Researcher: The target is a protein-tyrosine-phosphatase from Pseudomonadota, possibly a single domain of it: MTDTIRSVLFVCLGNICRSPSAEAVFRHKAEEKGLLLKIDSAGTQGYHTGASPDERSVEAGSARGYNFDGITCRKVTKQDFSDFDLIIAMDEMNLRGLQSECPEQYQDKIKLFMSFSGLDDDIIPDPYYGGKKGFEYVLDLIEASADGLVEHISALLVLEE

The starting design is a 69-residue minibinder: QYSPREARRIKKGFRFVYRLLLRILGPDQPARAEELAARVFSRNGYSPEIIEASLREVRRQLDAGEIWR

Backbone model:
Amino acid sequence: MTDTIRSVLFVCLGNICRSPSAEAVFRHKAEEKGLLLKIDSAGTQGYHTGASPDERSVEAGSARGYNFDGITCRKVTKQDFSDFDLIIAMDEMNLRGLQSECPEQYQDKIKLFMSFSGLDDDIIPDPYYGGKKGFEYVLDLIEASADGLVEHISALLVLEE
Amino acid sequence: QYSPREARRIKKGFRFVYRLLLRILGPDQPARAEELAARVFSRNGYSPEIIEASLREVRRQLDAGEIWR
């Protein structure tokens, strides 16, 4: 709990909508605050491995100024649990999928993204079938959660001073 | 200036940070946890006004027994 966080992995089902947006948004906000972090995203399923993020997510996020360049879909690996200090699930199904693959010693690394947001919403819903409003709503939740995560990491750093 | 929705998020985020810091520092250091939480939020660009409102809300909630150290 007192350990410095230097790496964050965002995880959703397919790694094409939610977790690429979380990666892009969080990278932007972390850079604004001078946090030097390893940031990546992955899916609990590998259906889209090698694909670029969903164009609707990229369109909505890019309009807000976020950069999606270089993000490609991949599946979570066992090595990810040791390599990342914090592993962030978008919803309960993602959380359970990660917990089922995660070694016991790393289970505390897995958190729901919305737990950082300060909002009443419990999860970041899959926008795939929700139209343009769905993608905008998901980005609103991602931004709030990313702000909270920056605050959390910043609090751990201030304790080291 | 913050919308009501934004203000609620910020206050809850501040409470989260305060409780994290208090848990690490120990329950006998609430003033230090407040100071550090305020510093975190100031460094993250939040206004002095919302930080003070957030501090006031956390103190009210603790006094009312709505949250725990």

How does it sit on the target?

Modeller: All structures and binding effects here come from prediction, not laboratory measurement. Two binder helices lie against the target helix carrying E151, H152, A155 and L159. The first also reaches the target loop around G118 and D120, while the second meets target K33, V158 and E161.

Researcher: Binder L20, in the first helix, rests against target H152. Does L20Y loosen the hold?

Modeller: Yes, the predicted hold is reduced, and the starting design remains the running best. No reliable pose emerges, so it is only a guess that tyrosine is too bulky here.

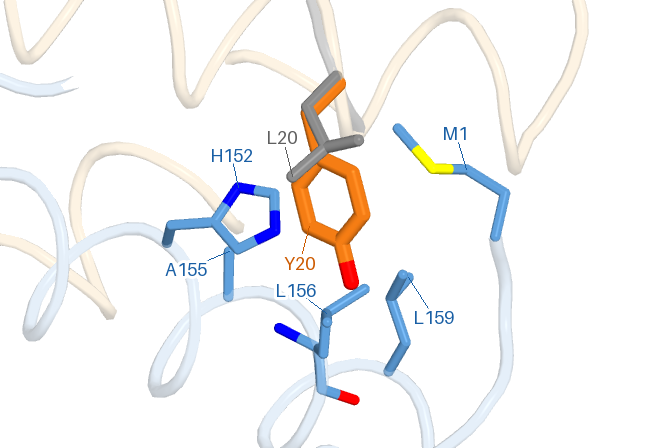
L20Y overlaid on the earlier design's pose, with the old side chain gray, the new one orange, and target residues including H152, A155 and L156 blue. The close-ups each come from a single predicted structure, whose polar contacts are dashed; only those that persist from model to model count as bonds in the text.

Researcher: Binder N44, in the second helix, touches target K33 and hydrogen-bonds to it through the backbone. Is N44E predicted to bind more strongly?

Modeller: No, it is predicted to bind far more weakly. Its placement is uncertain, but the added negative charge may be repelled by nearby target E151.

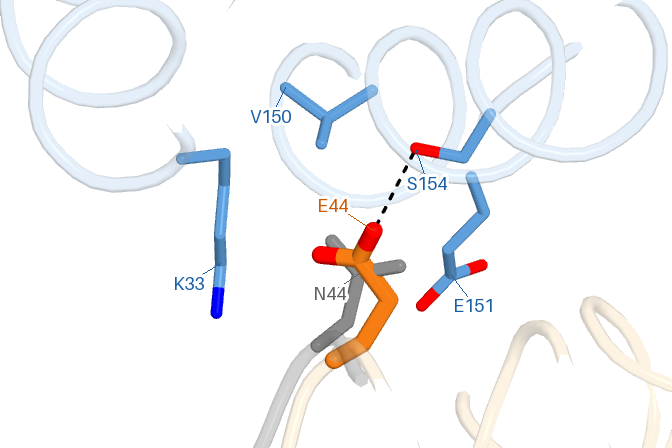
N44E with target K33, V150, E151 and S154.

Researcher: Binder K12, in the first helix, lies against target G118 and forms a salt bridge with D120. Is K12R harmful or helpful?

Modeller: Very helpful, by prediction, and this design becomes the running best. Arginine keeps the same contacts, so they don't explain the gain.

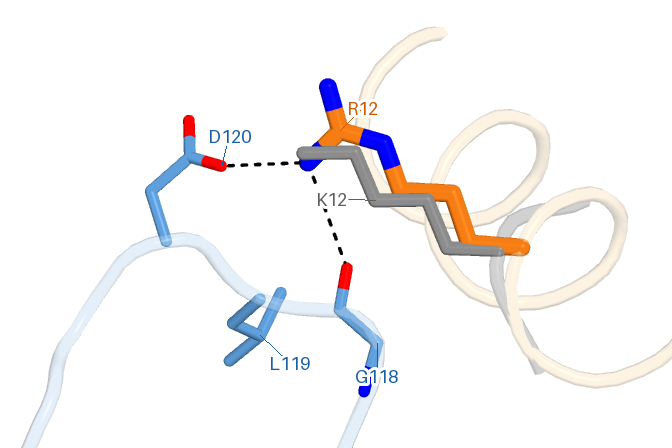
K12R with target G118, L119 and D120.

Researcher: Binder N44 now hydrogen-bonds to target S154 as well as contacting K33. Which binds more tightly, N44S or the running best?

Modeller: The running best, by a wide predicted margin. Serine keeps the backbone hydrogen bond to K33 but loses the packing and the S154 bond, probably because it is too short.

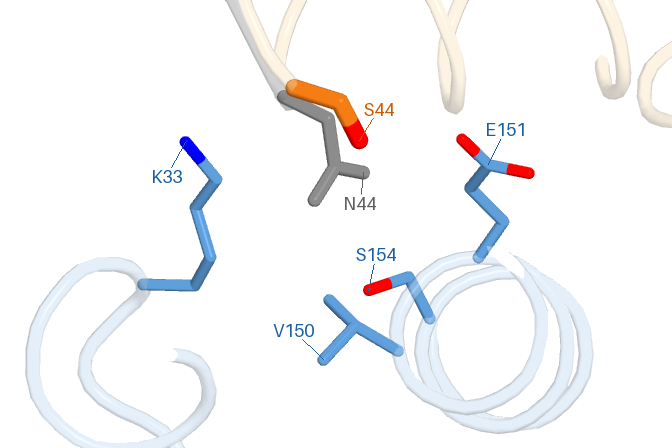
N44S with target K33, V150, E151 and S154.

Researcher: Binder I24, in the first helix, leans on target L159. Does I24V weaken the hold?

Modeller: Yes, the modelled hold is greatly reduced, and no dependable pose is found. Valine is just one carbon smaller, so this hydrophobic contact may need isoleucine's full reach.

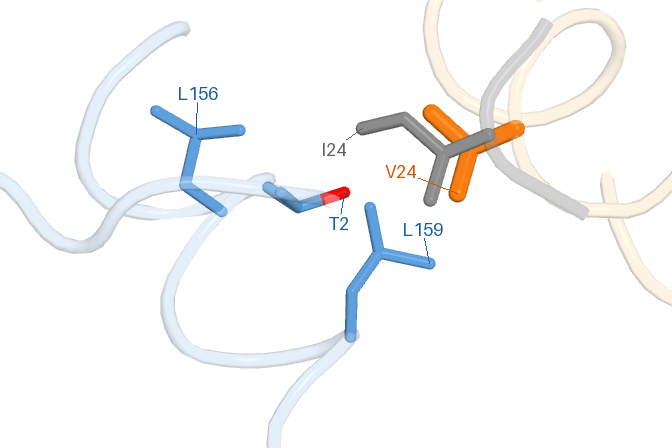
I24V with target T2, L156 and L159.

Researcher: Binder R39, in the second helix, touches target V158 and pairs with E161. Is R39P expected to bind more strongly?

Modeller: No, far weaker binding is expected, with no trustworthy placement. Proline cannot form the salt bridge and lacks the backbone amide hydrogen a helix relies on, so it may also distort the second helix.

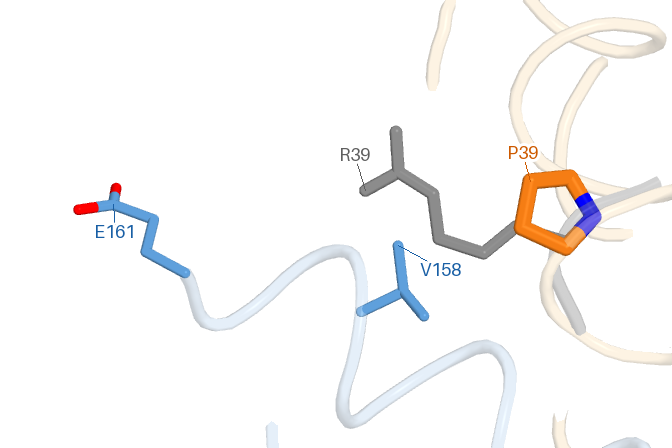
R39P with target V158 and E161.

Researcher: Binder F16, in the first helix, sits against target F116 and H152. Does F16H harm or help?

Modeller: It helps greatly in the prediction, and joins K12R in the running best. Histidine gives up F116 but stays against H152 and hydrogen-bonds to it, while binder L20 gains contact with target L156. A ring with polar nitrogens seems to suit H152 better than a purely hydrophobic one.

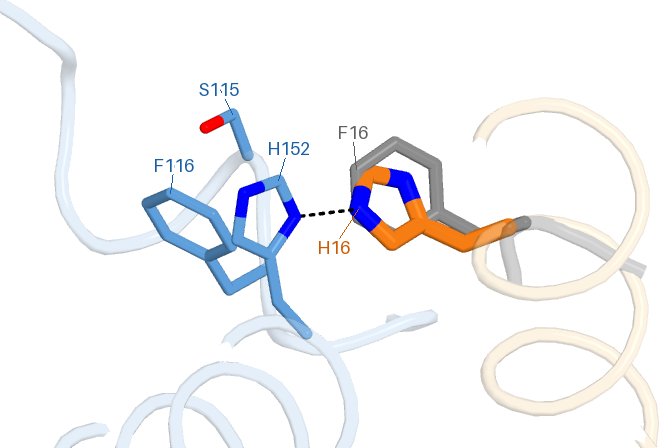
F16H with target S115, F116 and H152.

Researcher: Binder F41, in the second helix, lies against target E151. Compare F41R with the running best: which binds more tightly?

Modeller: The running best is predicted to, by far. Arginine touches E151 and forms a salt bridge with it, but binder R9 switches its own bridge from E151 to target D147. Binder H16 also loses its packing against target H152, and binder V17 against target A155. The new charge pair may come at the cost of unsettling the first helix.

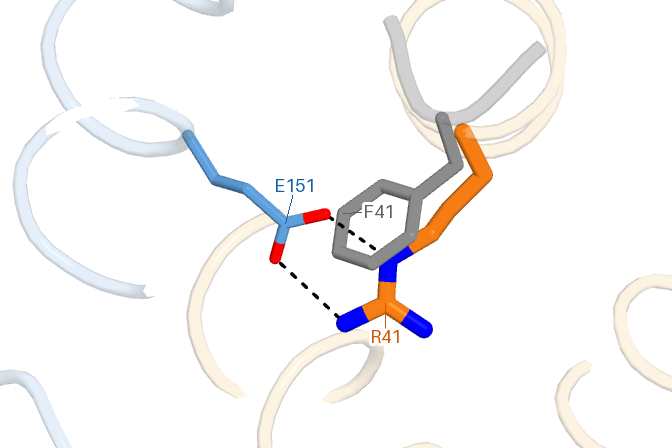
F41R with target E151.

Researcher: Binder N44 still contacts target K33 and hydrogen-bonds to S154. Does N44L reduce the hold?

Modeller: No, the computed hold becomes firmer, and N44L is carried forward. Leucine keeps the backbone bond to K33 and nestles among target K33, V150, E151 and S154. That broader packing probably outweighs the lost S154 hydrogen bond, since even charged residues offer carbon surfaces to lean on.

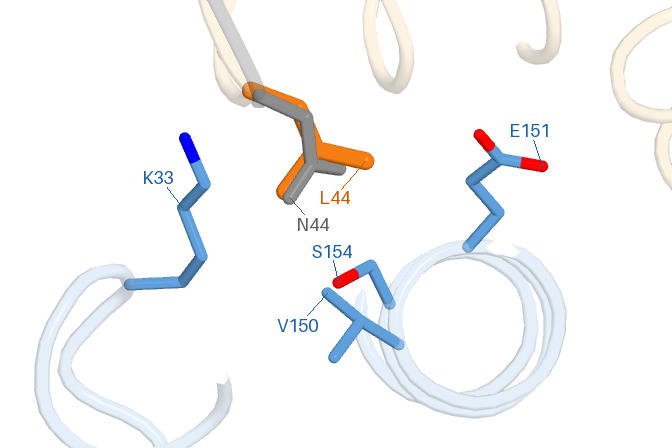
N44L with target K33, V150, E151 and S154.

Researcher: Binder L21, in the first helix, meets target A155 and L159. Is L21I predicted to bind more strongly?

Modeller: No, the prediction is comparable, so leucine stays. Isoleucine reaches the same two residues, although binder L36 loses touch with target V158. Either hydrophobic shape seems to fit.

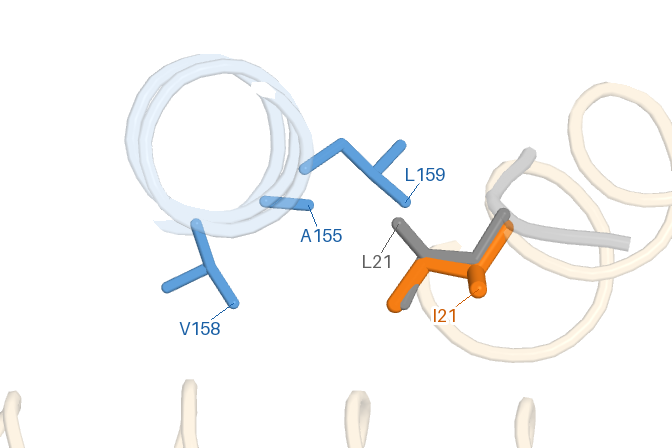
L21I with target A155, V158 and L159.

Researcher: Binder R43, in the second helix, forms a salt bridge with target E161. Is R43K harmful or helpful?

Modeller: Neither, as modelled, and arginine stays. Lysine preserves the bridge, suggesting that either positive side chain serves.

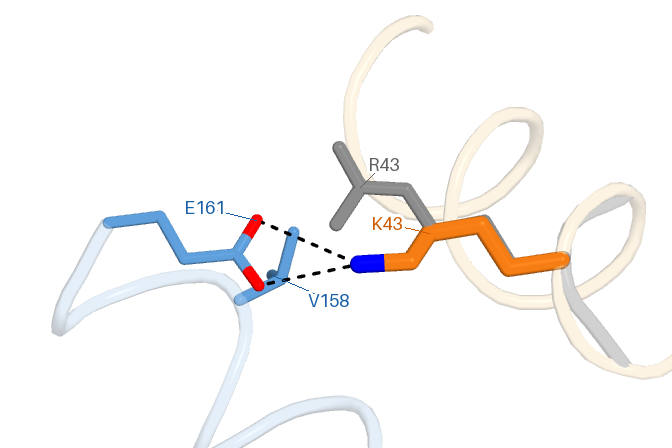
R43K with target V158 and E161.

Researcher: Binder L36, also in the second helix, touches target V158. Which holds more tightly, L36Y or the running best?

Modeller: Their predicted binding is about equal, so the mutation is not kept. Tyrosine touches both V158 and L159. There appears to be room for a ring, but the added contact brings no clear benefit.

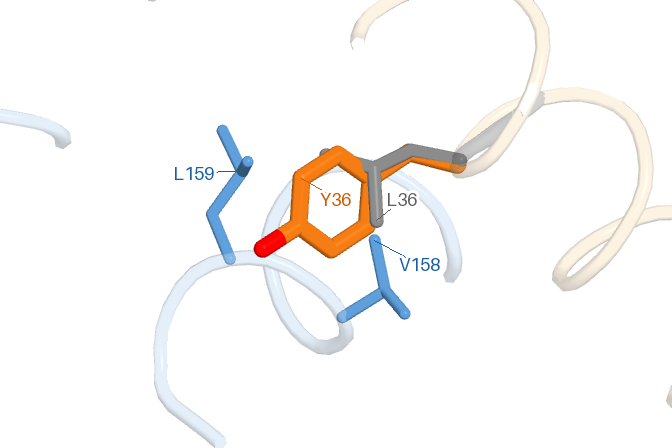
L36Y with target V158 and L159.

Researcher: Binder R12 now rests on target G118, hydrogen-bonds to its backbone and pairs with D120. Does going back with R12K loosen the hold?

Modeller: No, the predicted hold is essentially unaffected, and R12 stays. Lysine makes all the same contacts. Arginine's earlier advantage may depend on the rest of the binder, which has since acquired F16H and N44L, but the contacts don't show why.

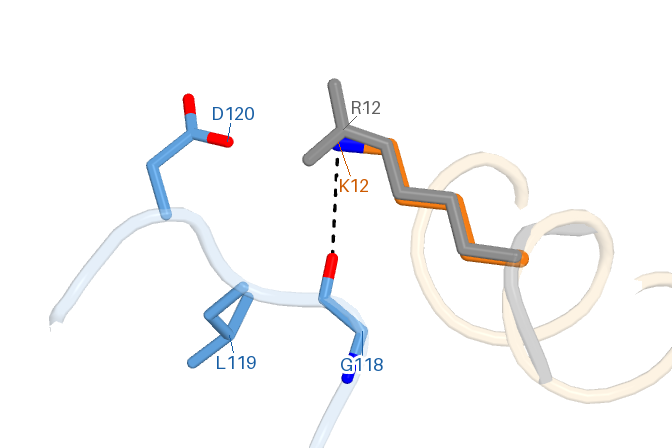
R12K with target G118, L119 and D120.

Researcher: Binder L44 fits among target K33, V150, E151 and S154, with a backbone bond to K33. Is L44S expected to bind more strongly?

Modeller: No, its computed binding is far weaker. Serine only grazes K33, and a contact gained between binder R39 and target V158 apparently cannot compensate. As before, serine seems too small for this site.

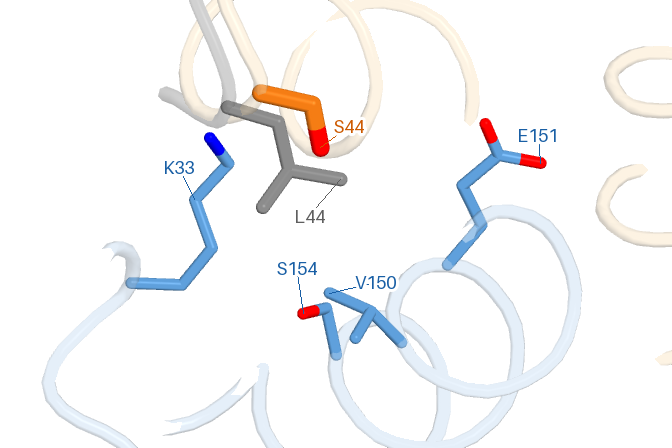
L44S with target K33, V150, E151 and S154.

Researcher: Binder F41 still rests against target E151. Is F41L harmful or helpful?

Modeller: Very harmful, by prediction. Leucine makes no lasting contact with the target. Binder R9 shifts from target A144 to D147, and binder R39 gains a salt bridge with target E161. Meanwhile, binder R12 loses its bridge to target D120, and binder Y46 its packing against target E151. Both replacements of F41 disturb other contacts, so the ring may help seat the whole binder.

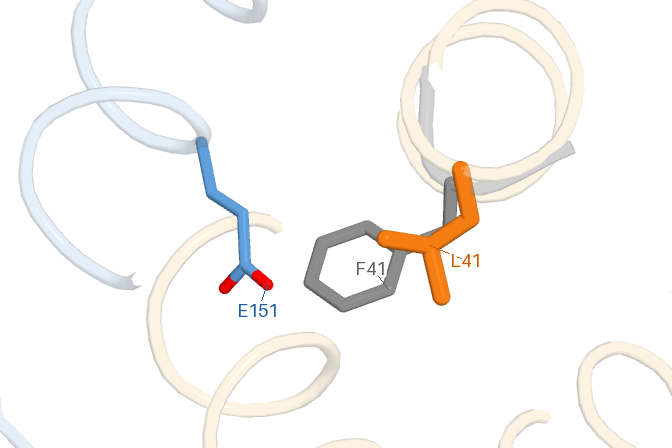
F41L with target E151.

Researcher: In the running best, binder R12 retains its contacts with target G118 and D120. Which binds more tightly, that design or R12L?

Modeller: Neither, as the predictions look equivalent, so arginine stays. Leucine still touches G118 but loses the hydrogen bond and salt bridge, and binder L25 parts from target L159. A positive charge at position 12 seems dispensable in this background.

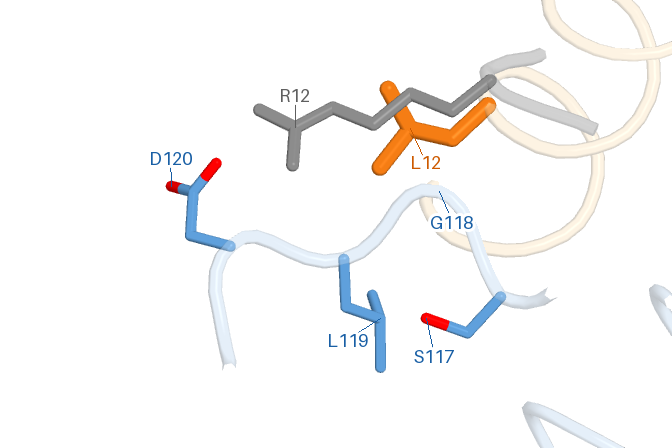
R12L with target S117, G118, L119 and D120.

Researcher: Which design is best overall?

Modeller: The one carrying K12R, F16H and N44L, which has a confidently modelled interface and far better predicted binding than the start: QYSPREARRIKRGFRHVYRLLLRILGPDQPARAEELAARVFSRLGYSPEIIEASLREVRRQLDAGEIWR

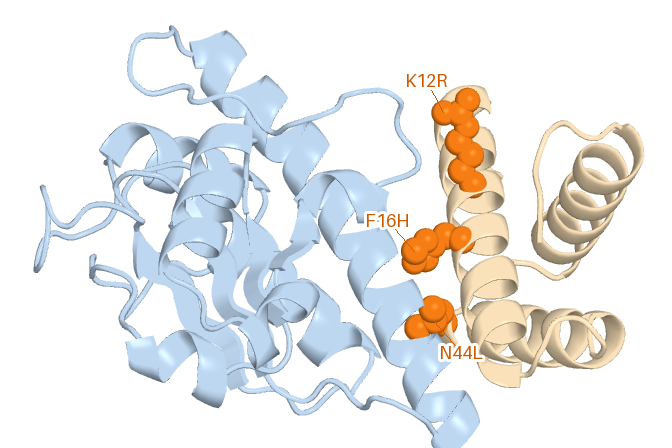
The whole final complex, with the target pale blue, the binder pale orange, and the side chains from K12R, F16H and N44L as orange spheres.

Researcher: What does this target want from a binder?

Modeller: The predictions favor close hydrophobic packing around target A155, L156, V158 and L159, supplied by binder V17, L20, L21, I24, L25, L36 and V40. They favor a hydrogen-bonding histidine at binder position 16, facing target H152. Around target E151, they favor phenylalanine at binder position 41 and leucine at 44, alongside a salt bridge from binder R9 and a hydrogen bond from binder Y46, though those last two are never varied.

Other binder positions are more forgiving: 21 accepts isoleucine, 36 tyrosine and 43 lysine. Arginine is a sound choice at 12, although lysine and leucine do about as well in the final background.

The predictions argue against tyrosine at binder position 20, shortening I24 to valine, proline within the helix at 39, arginine or leucine at 41, and serine or glutamate at 44.